The target is Acetyltransferase At1g77540-like isoform X2, from Cucurbita.

Target sequence: MATPNPIAGSGTNPPKIIWNDAQRRFETEDKKAYLQYVIKNQGKVIDMIHTFVPSSKRGLGLASHLCAAAFNHAAAHSLAVVPSCSYISDTFLPRNPTWNHLLYSEDKKSNL

Starting minibinder sequence: QSAKEKKREAEDREDKRIMLNRMNNNIRHIAQEAKKVKSKRIRRALESKVKQMRAIRARFKKAKPAEMHALVERATKPLLAGMALLQEAQ

Backbone model:
Amino acid sequence: MATPNPIAGSGTNPPKIIWNDAQRRFETEDKKAYLQYVIKNQGKVIDMIHTFVPSSKRGLGLASHLCAAAFNHAAAHSLAVVPSCSYISDTFLPRNPTWNHLLYSEDKKSNL
Amino acid sequence: QSAKEKKREAEDREDKRIMLNRMNNNIRHIAQEAKKVKSKRIRRALESKVKQMRAIRARFKKAKPAEMHALVERATKPLLAGMALLQEAQ
Repeated sequence: MATPNPIAGSGTNPPKIIWNDAQRRFETEDKKAYLQYVIKNQGKVIDMIHTFVPSSKRGLGLASHLCAAAFNHAAAHSLAVVPSCSYISDTFLPRNPTWNHLLYSEDKKSNL
Repeated sequence: QSAKEKKREAEDREDKRIMLNRMNNNIRHIAQEAKKVKSKRIRRALESKVKQMRAIRARFKKAKPAEMHALVERATKPLLAGMALLQEAQ
């Protein structure tokens, strides 16, 4: 019934993130910053393998916005997540731990 | 050469270094996994994708900043094909 109420504390417009499944990416409109993924386990697992933000776009929170878009997508499509990208495992998830419930685990694999 | 130009050049060098390192890691991963594949057909297909990725990397090493994004994007196709072949081999 009630959903978690995310804090809407930003006074800026979040960047628009485009889902480009043909290249297995979540990317900015100009395609220069992106999160690369592969799909595994017969369509049930999204492995987020790396993120890239060019130096000229640093300081805008783009890596975090790319990750948020990818995790929102995984939630909406019932995908389990493998965070192979070190930014995601070492930085994004520690700062956004509520997403940990989507992570793929061997317990889920053995029950399939 | 202005300070703004020197900063832009430094940013381009750093971006190139990061992109090249990721190309290197992707190539290494697929090449190492190809050695473990028992199917001769799949192993040869993986080696073909590694060869394609190495060719793009060779061009990337000589690339001007304007060309870098397109070459990384071009490398995505053999990478994804290689990853799909690895899943088929499991």

All structures and binding outcomes here are computed predictions, and none has been measured in an experiment.

## Step 1: L80F

If the binder is given L80F, it will likely bind the target far worse. Leu80, on binder helix 3, rests against the target's Gln23 and Arg24, and with phenylalanine there the binder has no reliable placement. The rigid ring may be too bulky for the space that leucine fills. The starting design remains the parent sequence, on which the next replacement is made.

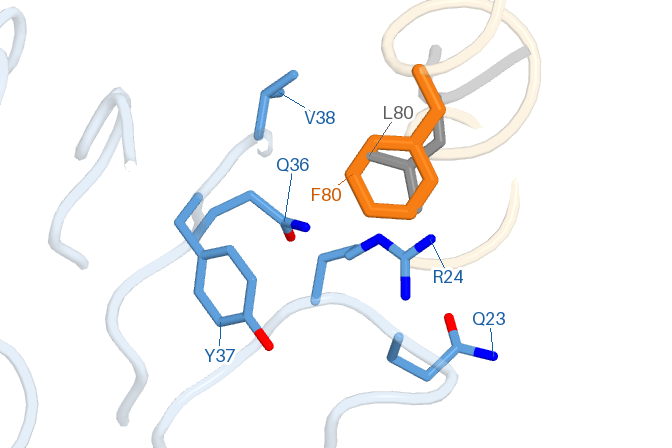
L80F, with the old side chain in gray, the new one in orange, and target residues including Gln23, Arg24 and Val38 in blue. Dashes in these pictures mark polar contacts in a single prediction; the text counts only contacts that most of the models share.

## Step 2: N25E

Evaluated N25E: this binder is predicted to bind more strongly than the parent sequence. Asn25, on binder helix 1, has no consistent contact with the target, whereas glutamate lies against the target's His50. An acidic group plausibly suits the histidine ring, which is polar and can carry a positive charge. The gain comes even though binder Arg22 loses contact with target Phe52, and binder Glu73 with target Gln23. N25E is carried forward.

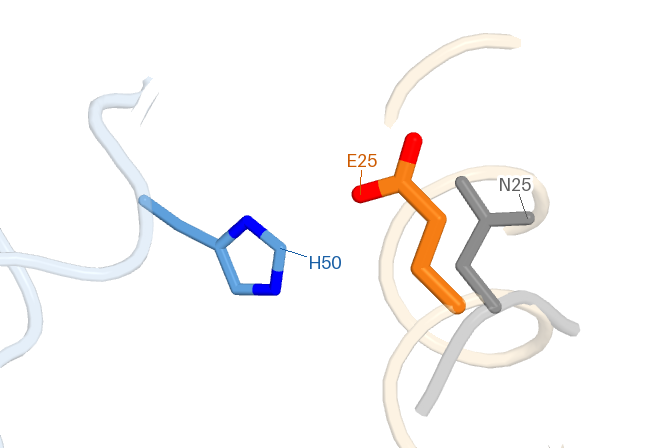
N25E beside the target's His50.

## Step 3: L79F

Relative to the parent sequence, L79F seems to favor complex formation in the prediction. Leu79, on binder helix 3, only grazes the target's Ile49, while phenylalanine settles against Val38 and Ile49. The larger side chain probably covers these hydrophobic strand residues more fully.

Elsewhere, binder Glu73 gains a salt bridge to target Arg25 but comes near the like-charged Glu27, and binder Arg22 loses its hydrogen bond to the backbone of target Thr51. L79F joins N25E in the parent sequence.

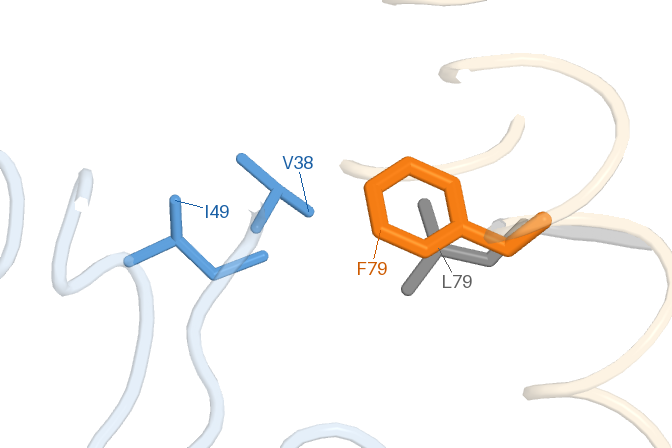
L79F with the target's Val38 and Ile49.

## Step 4: I18V

By the model's reckoning, the I18V variant is about as good a binder as the parent sequence. Ile18, on binder helix 1, leans on the target's Phe52, and valine does the same with one carbon fewer. That extra carbon appears to add little to this hydrophobic contact. The parent sequence keeps Ile18.

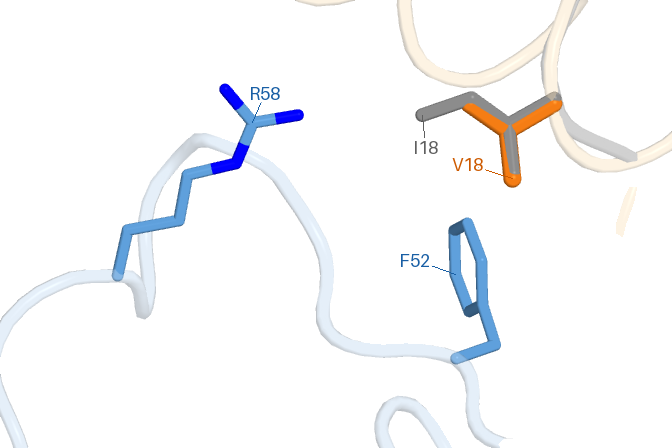
I18V with the target's Phe52 and Arg58.

## Step 5: D15E

Here D15E sharply lowers predicted binding. Asp15, on binder helix 1, sits against the target's Phe52 and Pro54 and hydrogen-bonds to the backbone and side chain of Ser55. With glutamate, the model finds no convincing arrangement of the complex. The charge is unchanged, so the likely problem is geometry: a longer side chain would carry the carboxylate past its partners in the target loop. Asp15 stays.

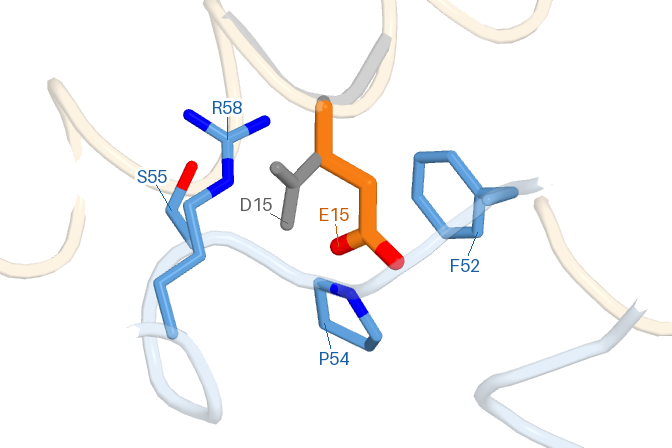
D15E laid onto the earlier design's pose, with the target's Phe52, Pro54, Ser55 and Arg58.

## Step 6: E73I

Given E73I, the binder is expected to bind the target worse than the parent sequence does. Glu73, on binder helix 3, forms salt bridges with the target's Arg25 and Lys31, while isoleucine merely brushes Gln23 and Arg25. Removing the acid near target Glu27 does not make up the difference, nor does the return of binder Arg22's hydrogen bond to the target backbone. A branched hydrophobic side chain may be a poor match for such polar surroundings. The replacement is dropped.

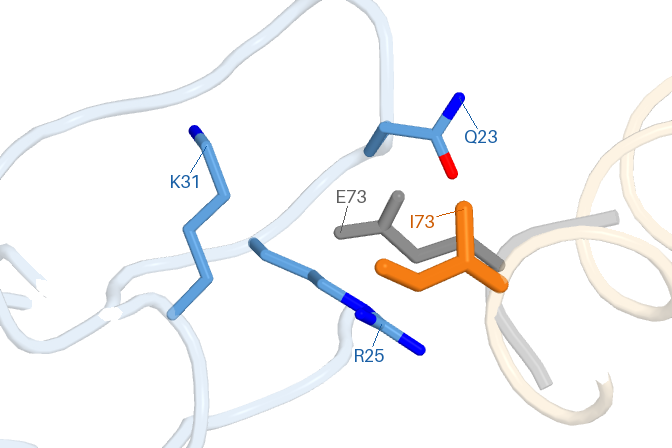
E73I among the target's Gln23, Arg25 and Lys31.

## Step 7: E25S

Evaluated E25S: this binder is computed to bind more weakly than the parent sequence. Binder Glu25 lies against the target's His50, which the short serine hardly reaches. Binder Glu73 also loses its salt bridge to target Arg25, although binder Arg22 regains its bond to the backbone of target Thr51. Serine and the original asparagine are both neutral, which suggests that polarity alone is not enough beside His50. Glu25 is retained.

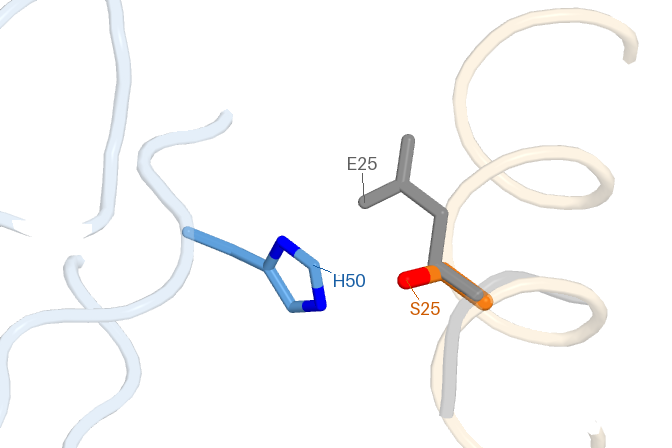
E25S next to the target's His50.

## Step 8: E11N

Relative to the parent sequence, E11N seems to leave modelled complex formation essentially unaffected. Glu11, on binder helix 1, touches the target's Ser55, and asparagine preserves that contact. Neither the charge nor the full length of glutamate appears necessary at this end of the interface. The parent sequence keeps Glu11.

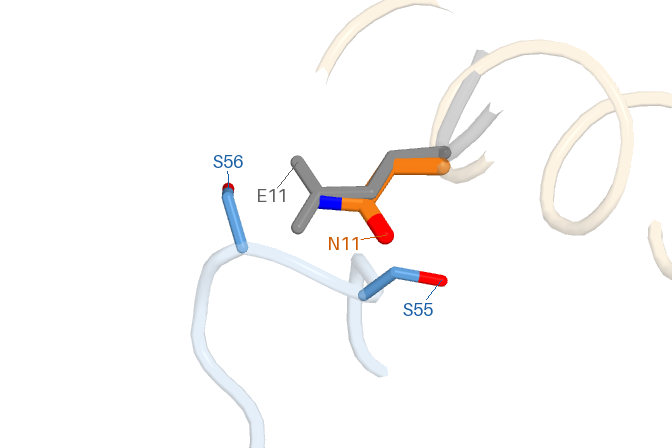
E11N with the target's Ser55 and Ser56.

## Step 9: H69E

By the model's reckoning, the H69E variant is a far weaker binder than the parent sequence. His69, on binder helix 3, rests on the target's Lys31 and hydrogen-bonds to its backbone. Glutamate trades these contacts for a salt bridge with target Lys32. Meanwhile binder Glu73, one helical turn away, loses its salt bridges to target Arg25 and Lys31. The new charge pair apparently cannot replace the fit of histidine against this loop. His69 stays.

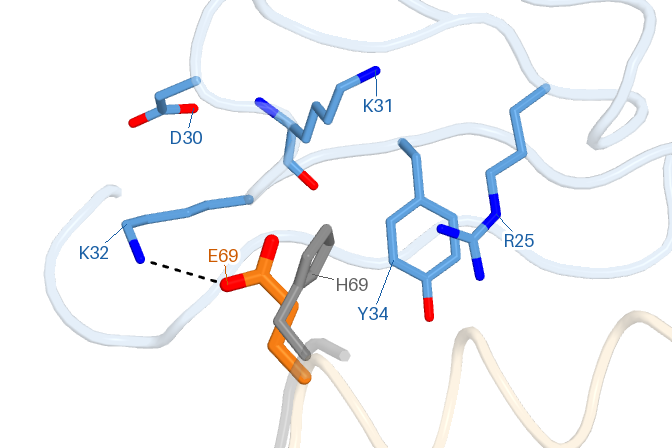
H69E with target residues including Arg25, Lys31 and Lys32.

## Step 10: D15A

Here D15A greatly lowers computed binding. Alanine lacks the carboxylate through which binder Asp15 hydrogen-bonds to the target's Ser55, and it offers less surface to Phe52 and Pro54. The variant cannot be placed on the target with any certainty. Alanine generally suits a helix, so the missing interface chemistry is a likelier cause than damage to helix 1. The parent sequence is unchanged.

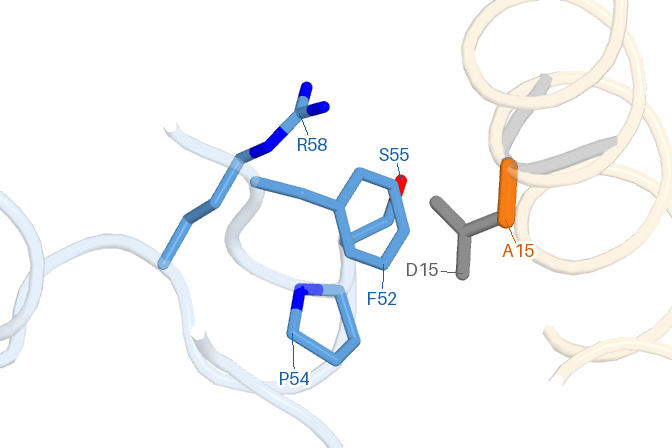
D15A overlaid on the earlier design's pose, near the target's Phe52, Pro54 and Ser55.

## Step 11: H69R

If the binder is given H69R, it is predicted to bind the target far worse. Arginine still touches the target's Lys31 but lacks the backbone hydrogen bond made by binder His69. Side chains of either charge have now lost that bond and fared badly, which points to histidine's shape and hydrogen bonding as the useful features. The modest change in contacts does not fully explain so large a drop. The replacement is not kept.

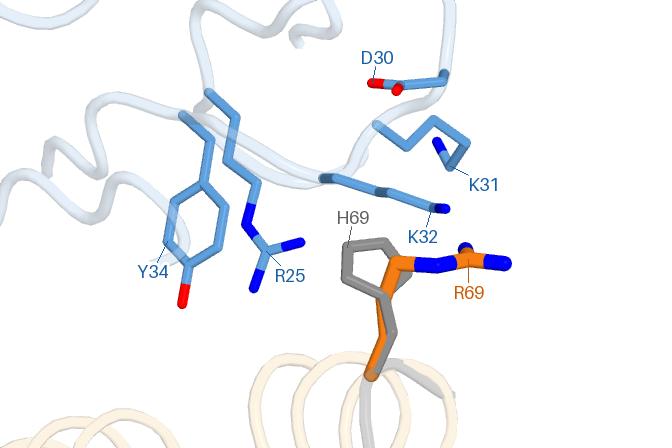
H69R with target residues including Asp30, Lys31 and Lys32.

## Step 12: R22F

Evaluated R22F: this binder is modelled as binding more strongly than the parent sequence. Arg22, on binder helix 1, touches the target's His50 and hydrogen-bonds to it. Phenylalanine gives up the bond but lies across His50, Thr51 and Phe52, and binder Glu11 picks up a contact with target Ser56. Nonpolar coverage of this strand seems to be worth more than arginine's polar interaction. R22F is carried forward with N25E and L79F.

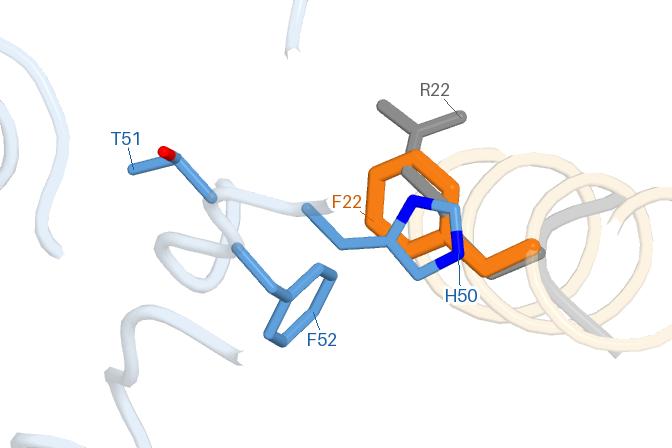
R22F with the target's His50, Thr51 and Phe52.

## Step 13: F22M

Relative to the parent sequence, F22M seems to leave predicted complex formation about the same. Methionine loses binder Phe22's contact with the target's Thr51 but still spans His50 and Phe52. Binder Asp15 also settles against target Ser55, and binder Thr76 gains a hydrogen bond to target Arg25. A flexible hydrophobic side chain can apparently stand in for the aromatic ring. With no clear gain, Phe22 stays.

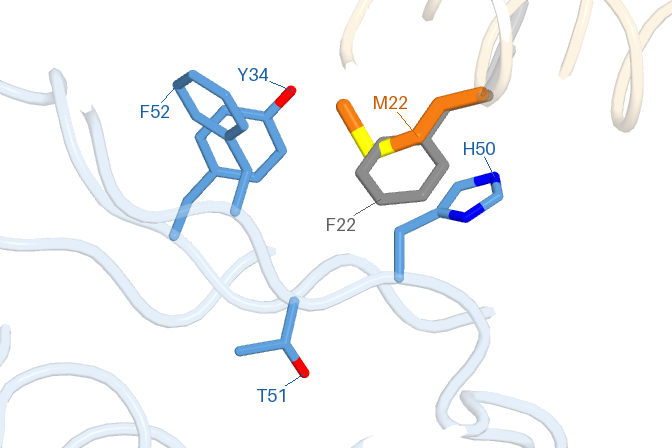
F22M with the target's Tyr34, His50, Thr51 and Phe52.

## Step 14: E73Q

By the model's reckoning, the E73Q variant binds about as well as the parent sequence. Binder Glu73's salt bridges to the target's Arg25 and Lys31 give way to faint contacts with those residues and Gln23, while binder Thr76 comes to rest against target Gln23. The salt bridges therefore look dispensable here. Glutamine may do better than isoleucine because it remains polar, although the two replacements are made in different parent sequences. Glu73 is retained.

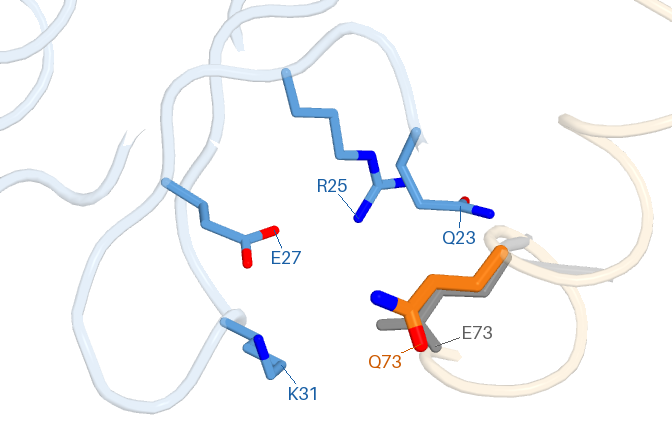
E73Q among the target's Gln23, Arg25, Glu27 and Lys31.

## Step 15: D15Y

Here D15Y lowers predicted binding by a wide margin. Binder Asp15 fits beside the target's Phe52 and Pro54 while bonding to Ser55, but the tyrosine variant yields no dependable binding mode. A large ring probably cannot reproduce those short-range hydrogen bonds. Together with glutamate and alanine, this suggests that the site needs both the size and the chemistry of aspartate. Asp15 stays.

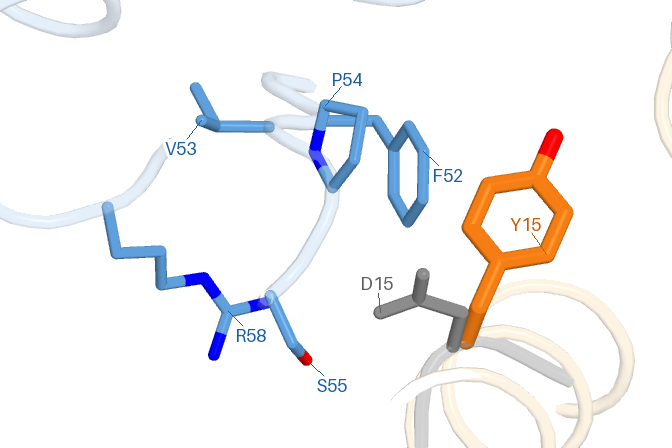
D15Y laid onto the earlier design's pose, with target residues including Phe52, Pro54 and Ser55.

## Step 16: F22W

Given F22W, the binder is expected to bind the target worse than the parent sequence does. Tryptophan keeps binder Phe22's contacts with the target's His50, Thr51 and Phe52, reaches Tyr34 and hydrogen-bonds to His50. Binder His69 also gains a bond to the backbone of target Lys31. However, binder Glu25 loses its contact with target His50. The larger ring may crowd out this useful neighbor, at a cost that the added contacts do not repay. Phe22 is kept.

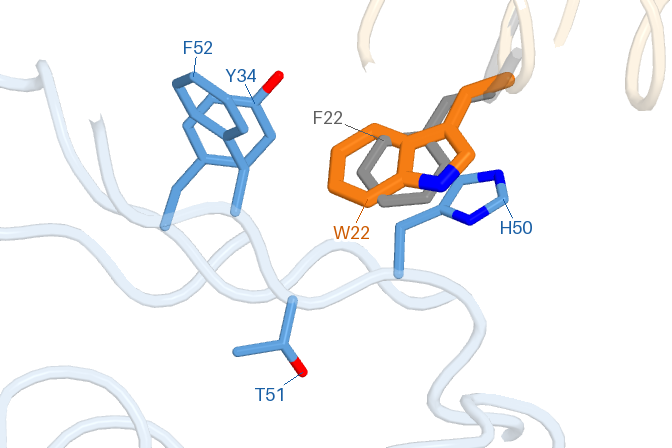
F22W beside the target's Tyr34, His50, Thr51 and Phe52.

## Step 17: E25D

Evaluated E25D: this binder is predicted to bind about as strongly as the parent sequence. Although shorter than binder Glu25, aspartate still lies against the target's His50. Both acids hold a contact that asparagine and serine do not, so charge appears to matter more than exact length. The parent sequence keeps Glu25.

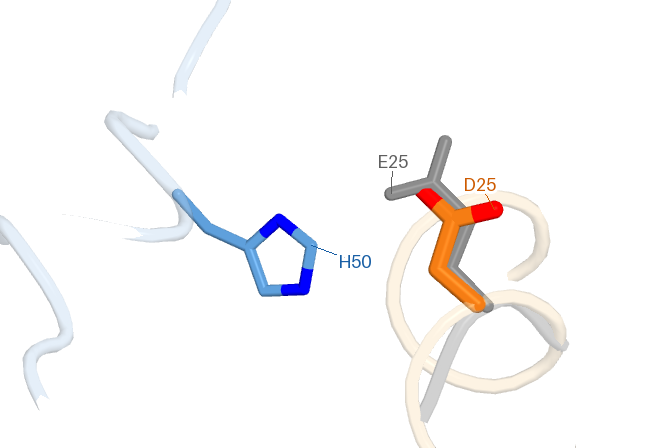
E25D with the target's His50.

## The final design

The best design carries N25E+L79F+R22F. It is predicted to bind far better than the starting design, and its interface is modelled with confidence.

Final sequence: QSAKEKKREAEDREDKRIMLNFMNENIRHIAQEAKKVKSKRIRRALESKVKQMRAIRARFKKAKPAEMHALVERATKPFLAGMALLQEAQ

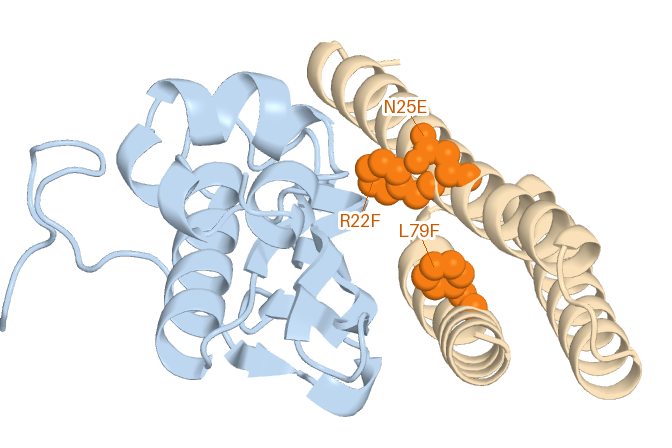
The whole final complex, with the target in pale blue, the binder in pale orange and the side chains that differ from the start as orange spheres.

## What this target wants from a binder

On binder helix 1, the predictions favor aspartate at position 15, hydrogen-bonded to the target's Ser55. They favor phenylalanine or methionine at binder position 22, across target His50 and Phe52, and either acid at binder position 25, beside the same histidine. Binder Ile18 and Met19 add hydrophobic contact with target Phe52. There is some freedom on this helix, since valine serves at position 18 and asparagine at position 11.

On binder helix 3, the predictions favor histidine at position 69 against the target's Lys31 and Lys32 loop, and a polar residue, glutamate or glutamine, at position 73. Further along, they favor phenylalanine at position 79 over target Val38 and Ile49, and leucine at position 80 against target Gln23 and Arg24. Binder Asn26, Met83 and Gln87 also contact the target, at His50, Val38 and Lys40 respectively, but their preferences are untested.

The predictions argue most strongly against replacing binder Asp15 or His69, or putting phenylalanine at position 80. They also disfavor tryptophan at 22, a short neutral side chain at 25 and isoleucine at 73. Added bulk appears to help where it reaches uncovered target surface, and to hurt where it disturbs a contact that already fits.